# Changing a minibinder against a polymerase beta nucleotidyltransferase domain

A tryptophan sits on a helix of the target, a polymerase beta nucleotidyltransferase domain-containing protein. Its indole ring offers both a broad nonpolar face and an NH that can donate a hydrogen bond. Around it lie other aromatic residues, glutamines and glutamates, with a loop and a strand close by.

The target's sequence: MPTALELTREEWQPYIEAAKQRPTPAKLSMIEQQQREQLLSRVREAAKQLKVRYGVQRVILFGSLANVDWFTPNSDVDLAVEGLSTGNFWQAWQMVEEVIGDCLVDLIEVETAKESLLRAIQRYGIEL

The starting binder, 85 residues long: SESLEEAFRREAREFLRRLREGGFRSAEEALDEFNELMNRYAPRFRARGDIDFLRAIMRRFGGARSLEEYVEIAIDEVEEKIRRQ

Modelled complex:
């Protein structure tokens, strides 16, 4: 079998045309969009449980999952919560990890967040 | 002075000893006390970027058959963390 260096332009043309027929990034984006939507469904359930079980007032999704342009399959789940008692932090975080599954979850208490983080959450976050 | 890891290990070992000796009035009381212990330490570990350590404890929760086993998992994880230092 000849190497790539031994192929002429005419012999390369079918490979070039086949490459153009490969699935576009839009098909990969559709798979990633489906994955993102499935993940968001679990995140919304976790937000509901935070409010119902722990009396959380607001749940705000931020970071890469909150913006489709930044999402990857390896995106973390970044949640800011308002009204979570300090005495409930561990069990609330554990519940969120169980509901969401195989993603890393970063649970941030709005009440103790640094000012720069709060501004980013307010500007780019999605309230759930 | 005592590191955050060493303080957590000491308190977790003390909790486990108390649990094994029947020092709680109910399973609910024991669980509440363990959650309080974790709430004293987990935010401090997280603030240092020790998320993988905490996540390892959380992920093994589903496999634990008892509070005693879960506390043993937490101790194992912090001992491994200390050993790597």

Every structure and every effect on binding here comes from a computer prediction, and none is measured. Residues numbered above 85 belong to the target, and lower numbers belong to the binder unless stated otherwise. The binder meets that tryptophan, Trp90, with its second and third helices. Each mutant is made from the running best, initially the starting design, and is compared with it.

## Asn39 to Thr, Phe61 to Arg

Asn39, on helix 2, hydrogen-bonds to the target's Gln91 and to the backbone of Gly87, Phe89 and Trp90. Phe61, on helix 3, rests against Gln94. What happens when they become threonine and arginine?

The mutant scores far below the starting design, and the model cannot place it with confidence. Threonine may be too short to reach the target's backbone, although either change could be responsible.

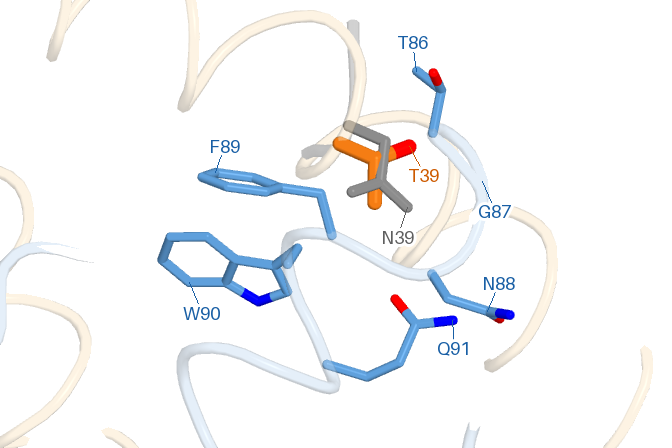
Asn39 to Thr, with the old side chain in gray, the new one in orange and target residues Thr86 through Gln91 in blue. These views use one predicted model apiece and draw its polar contacts as dashes; only those that persist from model to model count as bonds in the text.

## Ile57 to Trp

Ile57, on helix 3, touches the target's Trp90. How does a tryptophan fare in its place?

This change is computed to be unfavorable. No reliable pose emerges, so one can only infer that the large ring is hard to fit where isoleucine sits.

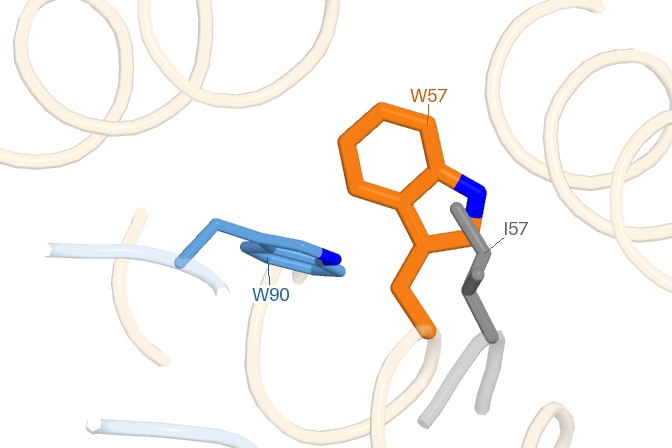
Ile57 to Trp beside the target's Trp90.

## Ala42 to Thr, Met58 to Leu, Gly62 to Met

Ala42, on helix 2, touches the target's Trp90. On helix 3, Met58 lies against Trp90, Trp93, Gln94 and Glu97, while Gly62 has no steady partner. What follows from threonine, leucine and methionine, respectively?

The mutant outperforms the starting design in silico and becomes the running best. Thr42 meets Phe89, Leu58 keeps methionine's partners, and Met62 reaches Glu98. Elsewhere, Arg46 moves its salt bridge from Asp106 to Glu109, Phe61 trades Gln94 for Trp90, and Tyr70 loses its hydrogen bond to Gln94. Covering more of the target's helix plausibly helps, but this mutant cannot divide the credit.

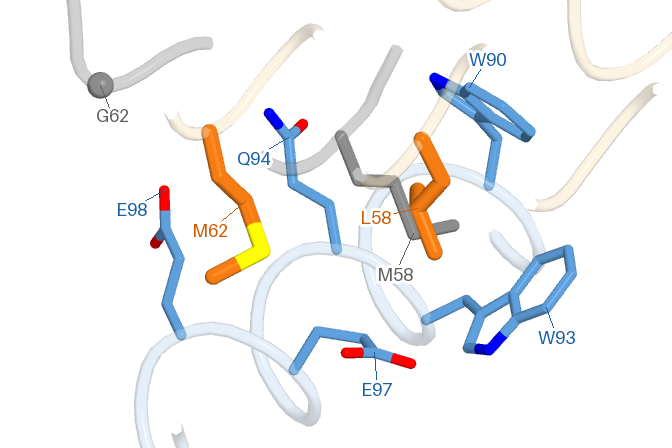
Met58 to Leu and Gly62 to Met, with the target's Trp90, Trp93, Gln94, Glu97 and Glu98.

## Asn35 to His, Asn39 to Asp, Arg59 to Lys

Asn35, on helix 2, touches the target's Gln91, and Asn39 bonds to the backbone around Phe89. Arg59, on helix 3, pairs with Glu97 and bonds to the backbone of Cys103. What do histidine, aspartate and lysine do here?

By the model, this mutant is far less likely to bind. It docks differently: His35 meets the target's Tyr15, Lys59 forms salt bridges with the target's Asp78 and Asp106, and Asp39 has no lasting contact. Aspartate lacks asparagine's side-chain NH2, which may help explain why the earlier pose is lost.

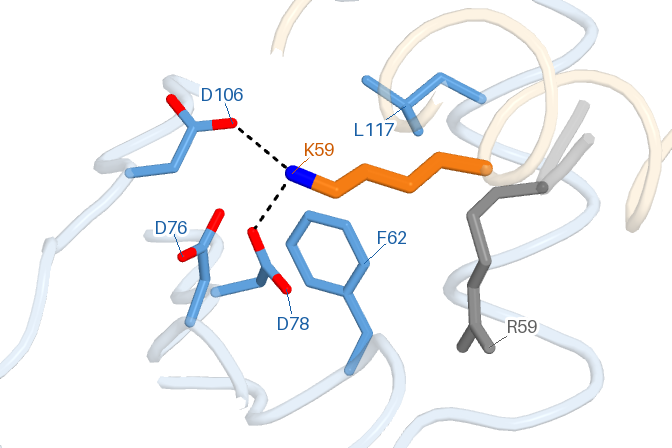
Arg59 to Lys, with the target's Phe62, Asp76, Asp78, Asp106 and Leu117.

## Thr42 to Gly

Thr42 leans on the target's Phe89. What is the effect of removing its side chain?

The glycine mutant is predicted to bind more weakly. Position 42 loses touch with the target, and the salt bridges from Arg46 to Glu109 and Arg55 to Asp106 disappear, though Arg46 now touches Ile108. Lost packing and a more flexible helix are both plausible causes.

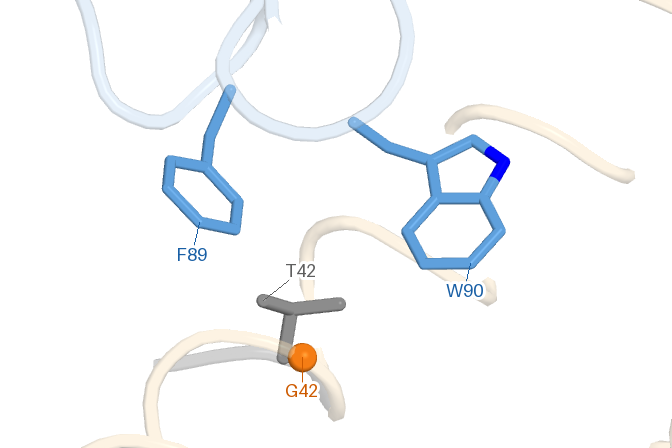
Thr42 to Gly near the target's Phe89 and Trp90.

## Phe61 to Gln

Phe61 now sits against the target's Trp90. How does a polar glutamine compare with that ring?

Glutamine scores above phenylalanine and is carried forward. Gln61 hydrogen-bonds to both Trp90 and Gln94, and Tyr70 regains its bond to Gln94. An amide can accept and donate hydrogen bonds, so it probably satisfies polar groups that a phenyl ring can only cover.

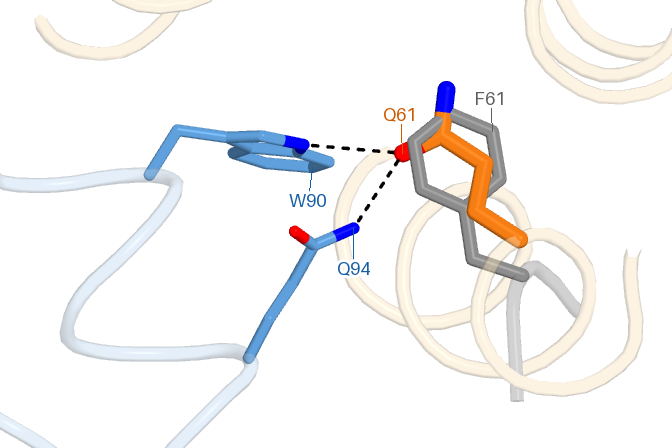
Phe61 to Gln with the target's Trp90 and Gln94.

## Met38 to Arg, Thr42 to Phe, Leu58 to Phe

Met38, on helix 2, touches the target's Trp90, Thr42 touches Phe89, and Leu58 nestles among Trp90, Trp93, Gln94 and Glu97. What if the first becomes arginine and the others phenylalanine?

The combination is computed to be strongly unfavorable, with no dependable pose. A charge beside Trp90 or crowding by the new rings could each be the cause.

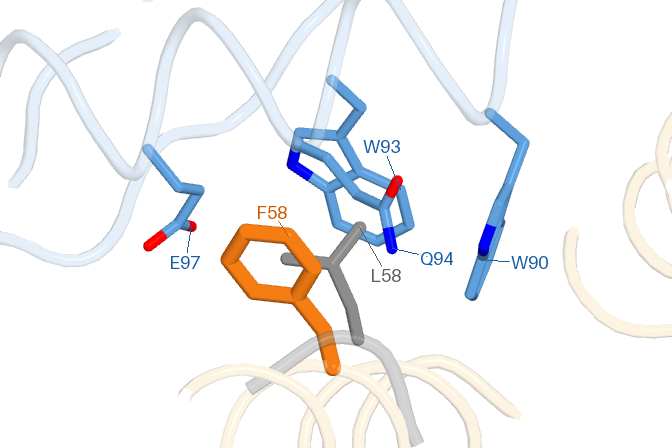
Leu58 to Phe among the target's Trp90, Trp93, Gln94 and Glu97.

## Asn35 to Tyr, Asn39 to His, Arg55 to Asp

Asn35 touches the target's Gln91, and Asn39 bonds to the nearby backbone. Arg55, on helix 3, lies on Trp93 and Leu104, bonds to the backbone of Val105 and pairs with Asp106. How do tyrosine, histidine and aspartate fare?

They underperform by a wide margin in silico, leaving the binder's placement uncertain. Asp55 may repel Asp106, and His39 may not reproduce asparagine's bonds, but these effects cannot be separated.

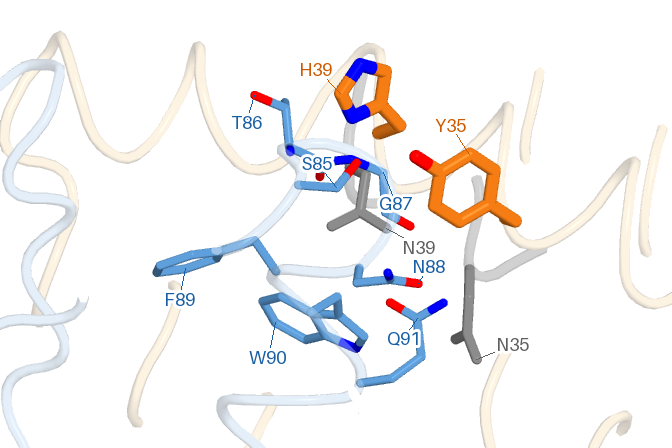
Asn35 to Tyr and Asn39 to His, with target residues Ser85 through Gln91.

## Asn35 to Leu, Glu79 to Asp

Asn35 contacts the target's Gln91, while Glu79, on helix 4, has no steady target contact. What comes of leucine and aspartate at these positions?

The mutant is predicted to bind more tightly, so both changes join the running best. Leu35 still touches Gln91, and Asp79 stays out of the interface. Thr42 adds contact with Trp90, while Gln94 gains a hydrogen bond with Leu58's backbone and contact with Met62. Its location makes Leu35 the likelier contributor, perhaps through snugger packing, but neither change is tested alone.

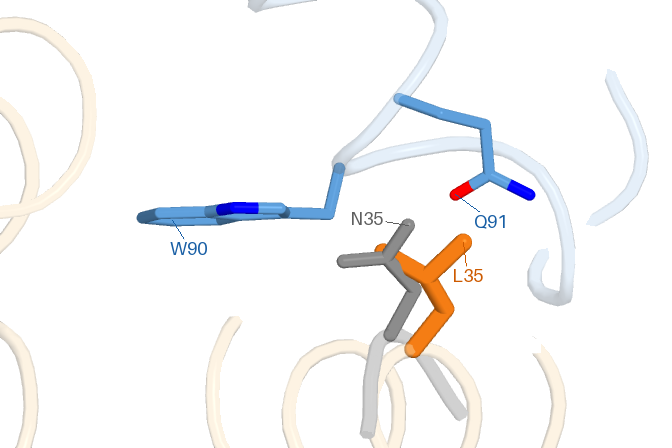
Asn35 to Leu beside the target's Trp90 and Gln91.

## Leu58 to Met, Gln61 to Phe, Met62 to Gly

Leu58 lies against the target's Trp90, Trp93, Gln94 and Glu97, Gln61 bonds to Trp90 and Gln94, and Met62 covers Gln94, Glu97 and Glu98. What happens when all three return to their starting identities?

The result scores far below the running best. Met58 keeps the packing but not the backbone bond, Phe61 touches Trp90 without hydrogen bonding, and Gly62 contacts nothing steadily. Tyr70 also lets go of Gln94, and Thr42 of Trp90. Stripping partners from Gln94 probably explains part of the drop.

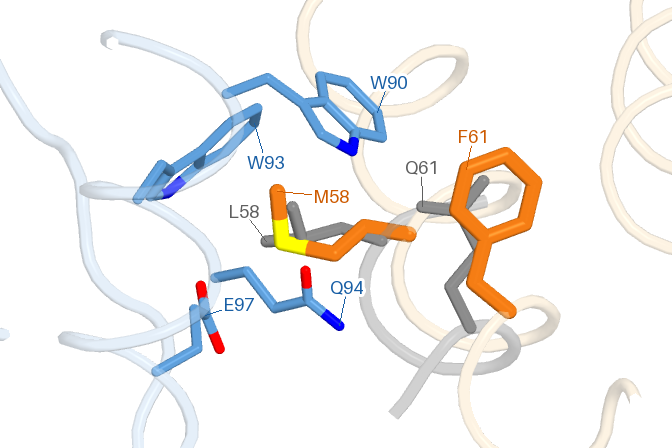
Leu58 to Met and Gln61 to Phe, with the target's Trp90, Trp93, Gln94 and Glu97.

## Leu58 to Val

Leu58 fills the space among the target's Trp90, Trp93, Gln94 and Glu97. What does the shorter valine do there?

Valine makes binding much less likely, by the model. Yet it keeps all of leucine's partners, and only Gln61's bond to Gln94 is lost, so the contacts hardly explain so large a drop. Valine may fill the space less well, and its branching near the backbone is less suited to a helix.

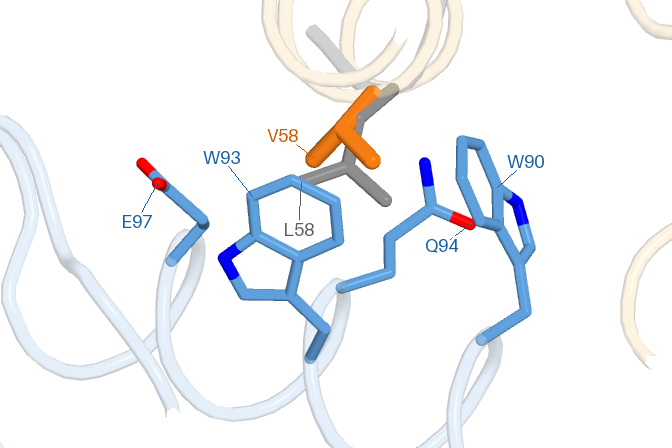
Leu58 to Val amid the target's Trp90, Trp93, Gln94 and Glu97.

## Thr42 to Ala

Thr42 now touches both Phe89 and Trp90 of the target. How does the original alanine compare?

It underperforms threonine in silico. Ala42 keeps Trp90 but loses Phe89, and Arg55 loses its bond to the backbone of Val105. Together with the glycine result, this suggests that reaching Phe89 is useful.

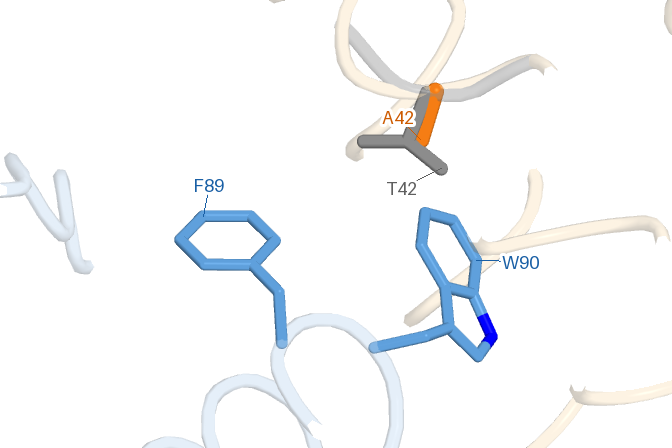
Thr42 to Ala next to the target's Phe89 and Trp90.

## Met38 to Leu

Met38 lies against the target's Trp90. What follows if it becomes leucine, another nonpolar residue of similar size?

Predicted binding is much weaker. Leu38 still touches Trp90, but the binder shifts, and Gln94 loses its bond with Gln61 and its packing with Tyr70. Methionine's flexible, unbranched chain may fit the indole in a way that leucine cannot.

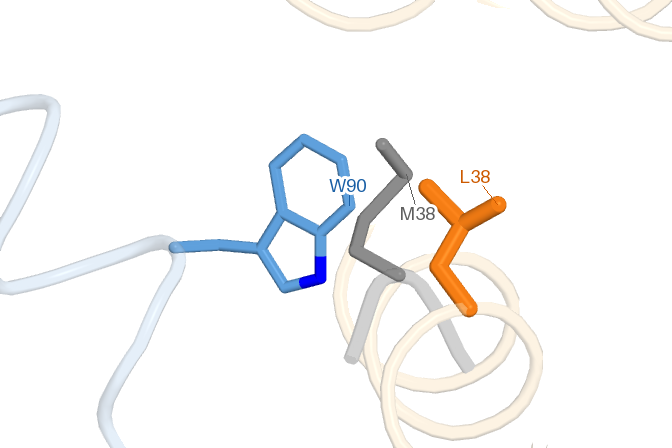
Met38 to Leu with the target's Trp90.

## Asn39 to Glu

Asn39 tucks against the target's Thr86, Gly87 and Trp90, bonding to the backbone there and to Gln91. What does glutamate do in its place?

The change is computed to be highly unfavorable, and no trustworthy pose is found. Glutamate is longer, is charged and has no side-chain donor, so it probably cannot make the same bonds. As a lone change, it supports the suspicion that losing Asn39 hurts the earlier combinations too.

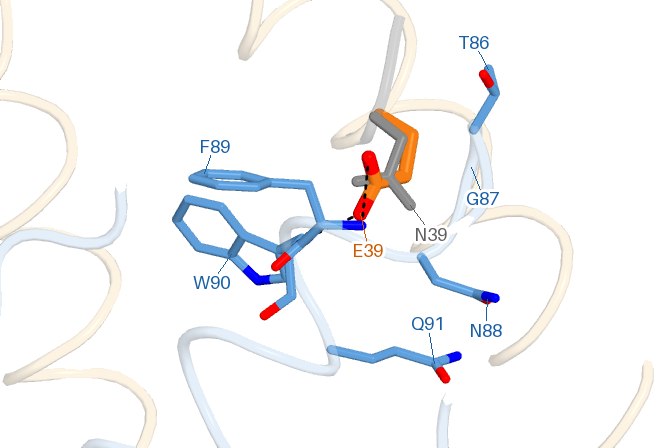
Asn39 to Glu alongside target residues Thr86 through Gln91.

## Met62 to Gly

Met62 stretches over the target's Gln94, Glu97 and Glu98. What happens if it alone reverts to glycine?

This mutant scores far below the running best and cannot be docked with confidence. Methionine likely contributes by covering the nonpolar stems of those side chains, and glycine may also loosen helix 3.

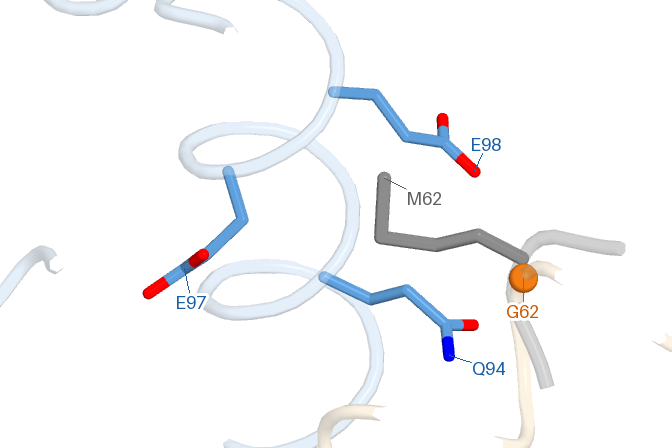
Met62 to Gly near the target's Gln94, Glu97 and Glu98.

## Asn39 to Asp, Thr42 to Tyr, Leu58 to Asn

All three binder residues touch the target's Trp90, with Asn39 also bonding to backbone, Thr42 meeting Phe89 and Leu58 meeting Trp93, Gln94 and Glu97. How do aspartate, tyrosine and asparagine fare?

The model finds this mutant far less likely to bind and settles on no reliable arrangement. A lost donor at 39, extra bulk at 42 and a polar group against the tryptophans at 58 could all contribute.

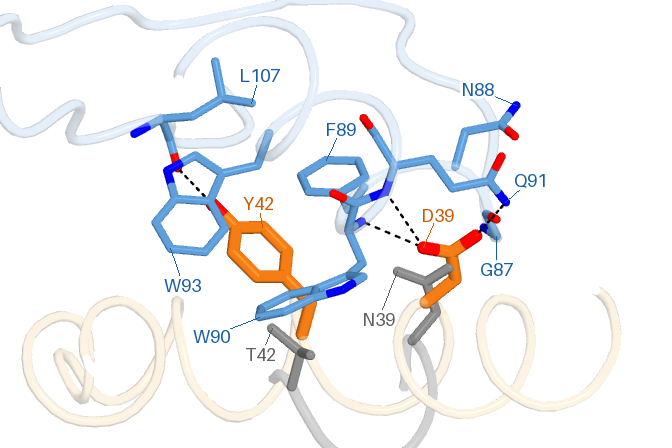
Asn39 to Asp and Thr42 to Tyr, with target residues including Gly87, Phe89, Trp90 and Gln91.

## Gln61 to Arg

Gln61 hydrogen-bonds to the target's Trp90 and Gln94, near a pair of glutamates. What is the effect of arginine here?

The mutant is predicted to bind far more weakly. Arg61 touches Gln94 and forms a salt bridge with Glu98, but makes neither of glutamine's bonds. Tyr70 gains a bond to Trp90, Arg46 switches from Glu109 to Asp106, and Gln94 loses Leu58's backbone bond and Met62's contact. The new charge pair apparently cannot repay the disruption around Gln94.

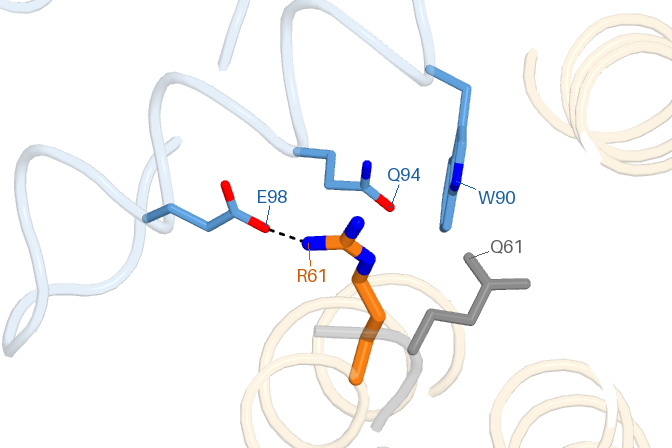
Gln61 to Arg with the target's Trp90, Gln94 and Glu98.

## Arg46 to Trp, Leu58 to Tyr, Met62 to Val

Arg46, on helix 2, lies on the target's Phe89, bonds to the backbone of Leu107 and pairs with Glu109. Leu58 and Met62 line the target's helix from Trp90 to Glu98. What comes of tryptophan, tyrosine and valine, respectively?

Together they underperform heavily in silico, and the pose is too uncertain to read. Tryptophan cannot form the salt bridge, tyrosine may crowd its neighbors and valine may lack reach, though none can be singled out.

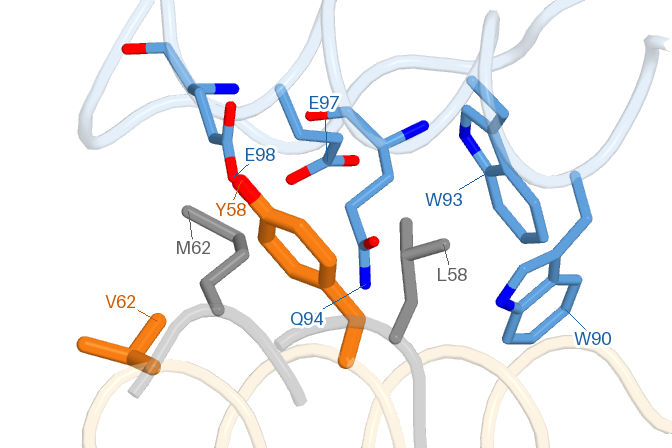
Leu58 to Tyr and Met62 to Val, with the target's Trp90, Trp93, Gln94, Glu97 and Glu98.

## Gln61 to His

Gln61 bridges the target's Trp90 and Gln94. How does histidine, which can also donate and accept hydrogen bonds, compare?

Histidine scores far below glutamine. It bonds to Gln94 only, and the binder shifts, losing Arg55's bond to Val105, Leu58's backbone bond and Met62's contact with Gln94. The rigid ring probably cannot reach both partners as the amide does.

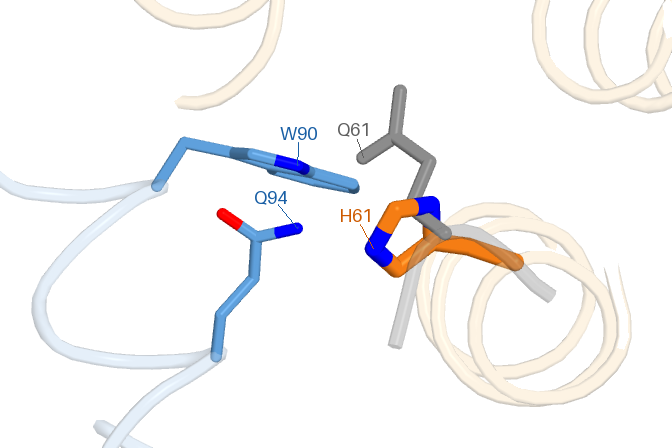
Gln61 to His beside the target's Trp90 and Gln94.

## What this target wants from a binder

The best design overall carries Asn35 to Leu, Ala42 to Thr, Met58 to Leu, Phe61 to Gln, Gly62 to Met and Glu79 to Asp. It scores far above the starting design, and its interface is predicted with confidence.

Its sequence: SESLEEAFRREAREFLRRLREGGFRSAEEALDEFLELMNRYTPRFRARGDIDFLRAILRRQMGARSLEEYVEIAIDEVDEKIRRQ

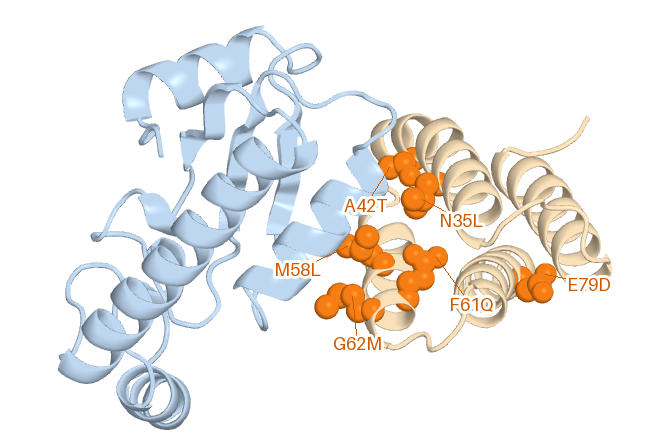
The whole final complex, with the target in pale blue, the binder in pale orange and the side chains that differ from the start as orange spheres.

The predictions favor surrounding the target's Trp90 with closely fitted side chains: an unbranched methionine at 38, leucine at 58, isoleucine at 57, and a threonine at 42 that also reaches Phe89. They favor neutral amides for the neighboring hydrogen bonds, with Asn39 at the target's backbone and Gln61 between Trp90 and Gln94, and a long nonpolar Met62 over Gln94, Glu97 and Glu98. Leu35, Leu54, Tyr70 and the arginines at 46, 55 and 59 complete the modelled interface, though none is tested alone.

The predictions disfavor replacing either amide, putting glycine at 42 or 62, and adding a bulky ring at 57. Rings at 42 and 58 also look unfavorable, but appear only alongside other changes. Even mild substitutions, such as leucine at 38 or valine at 58, carry a large predicted cost, so keeping the same contacts does not guarantee the same fit.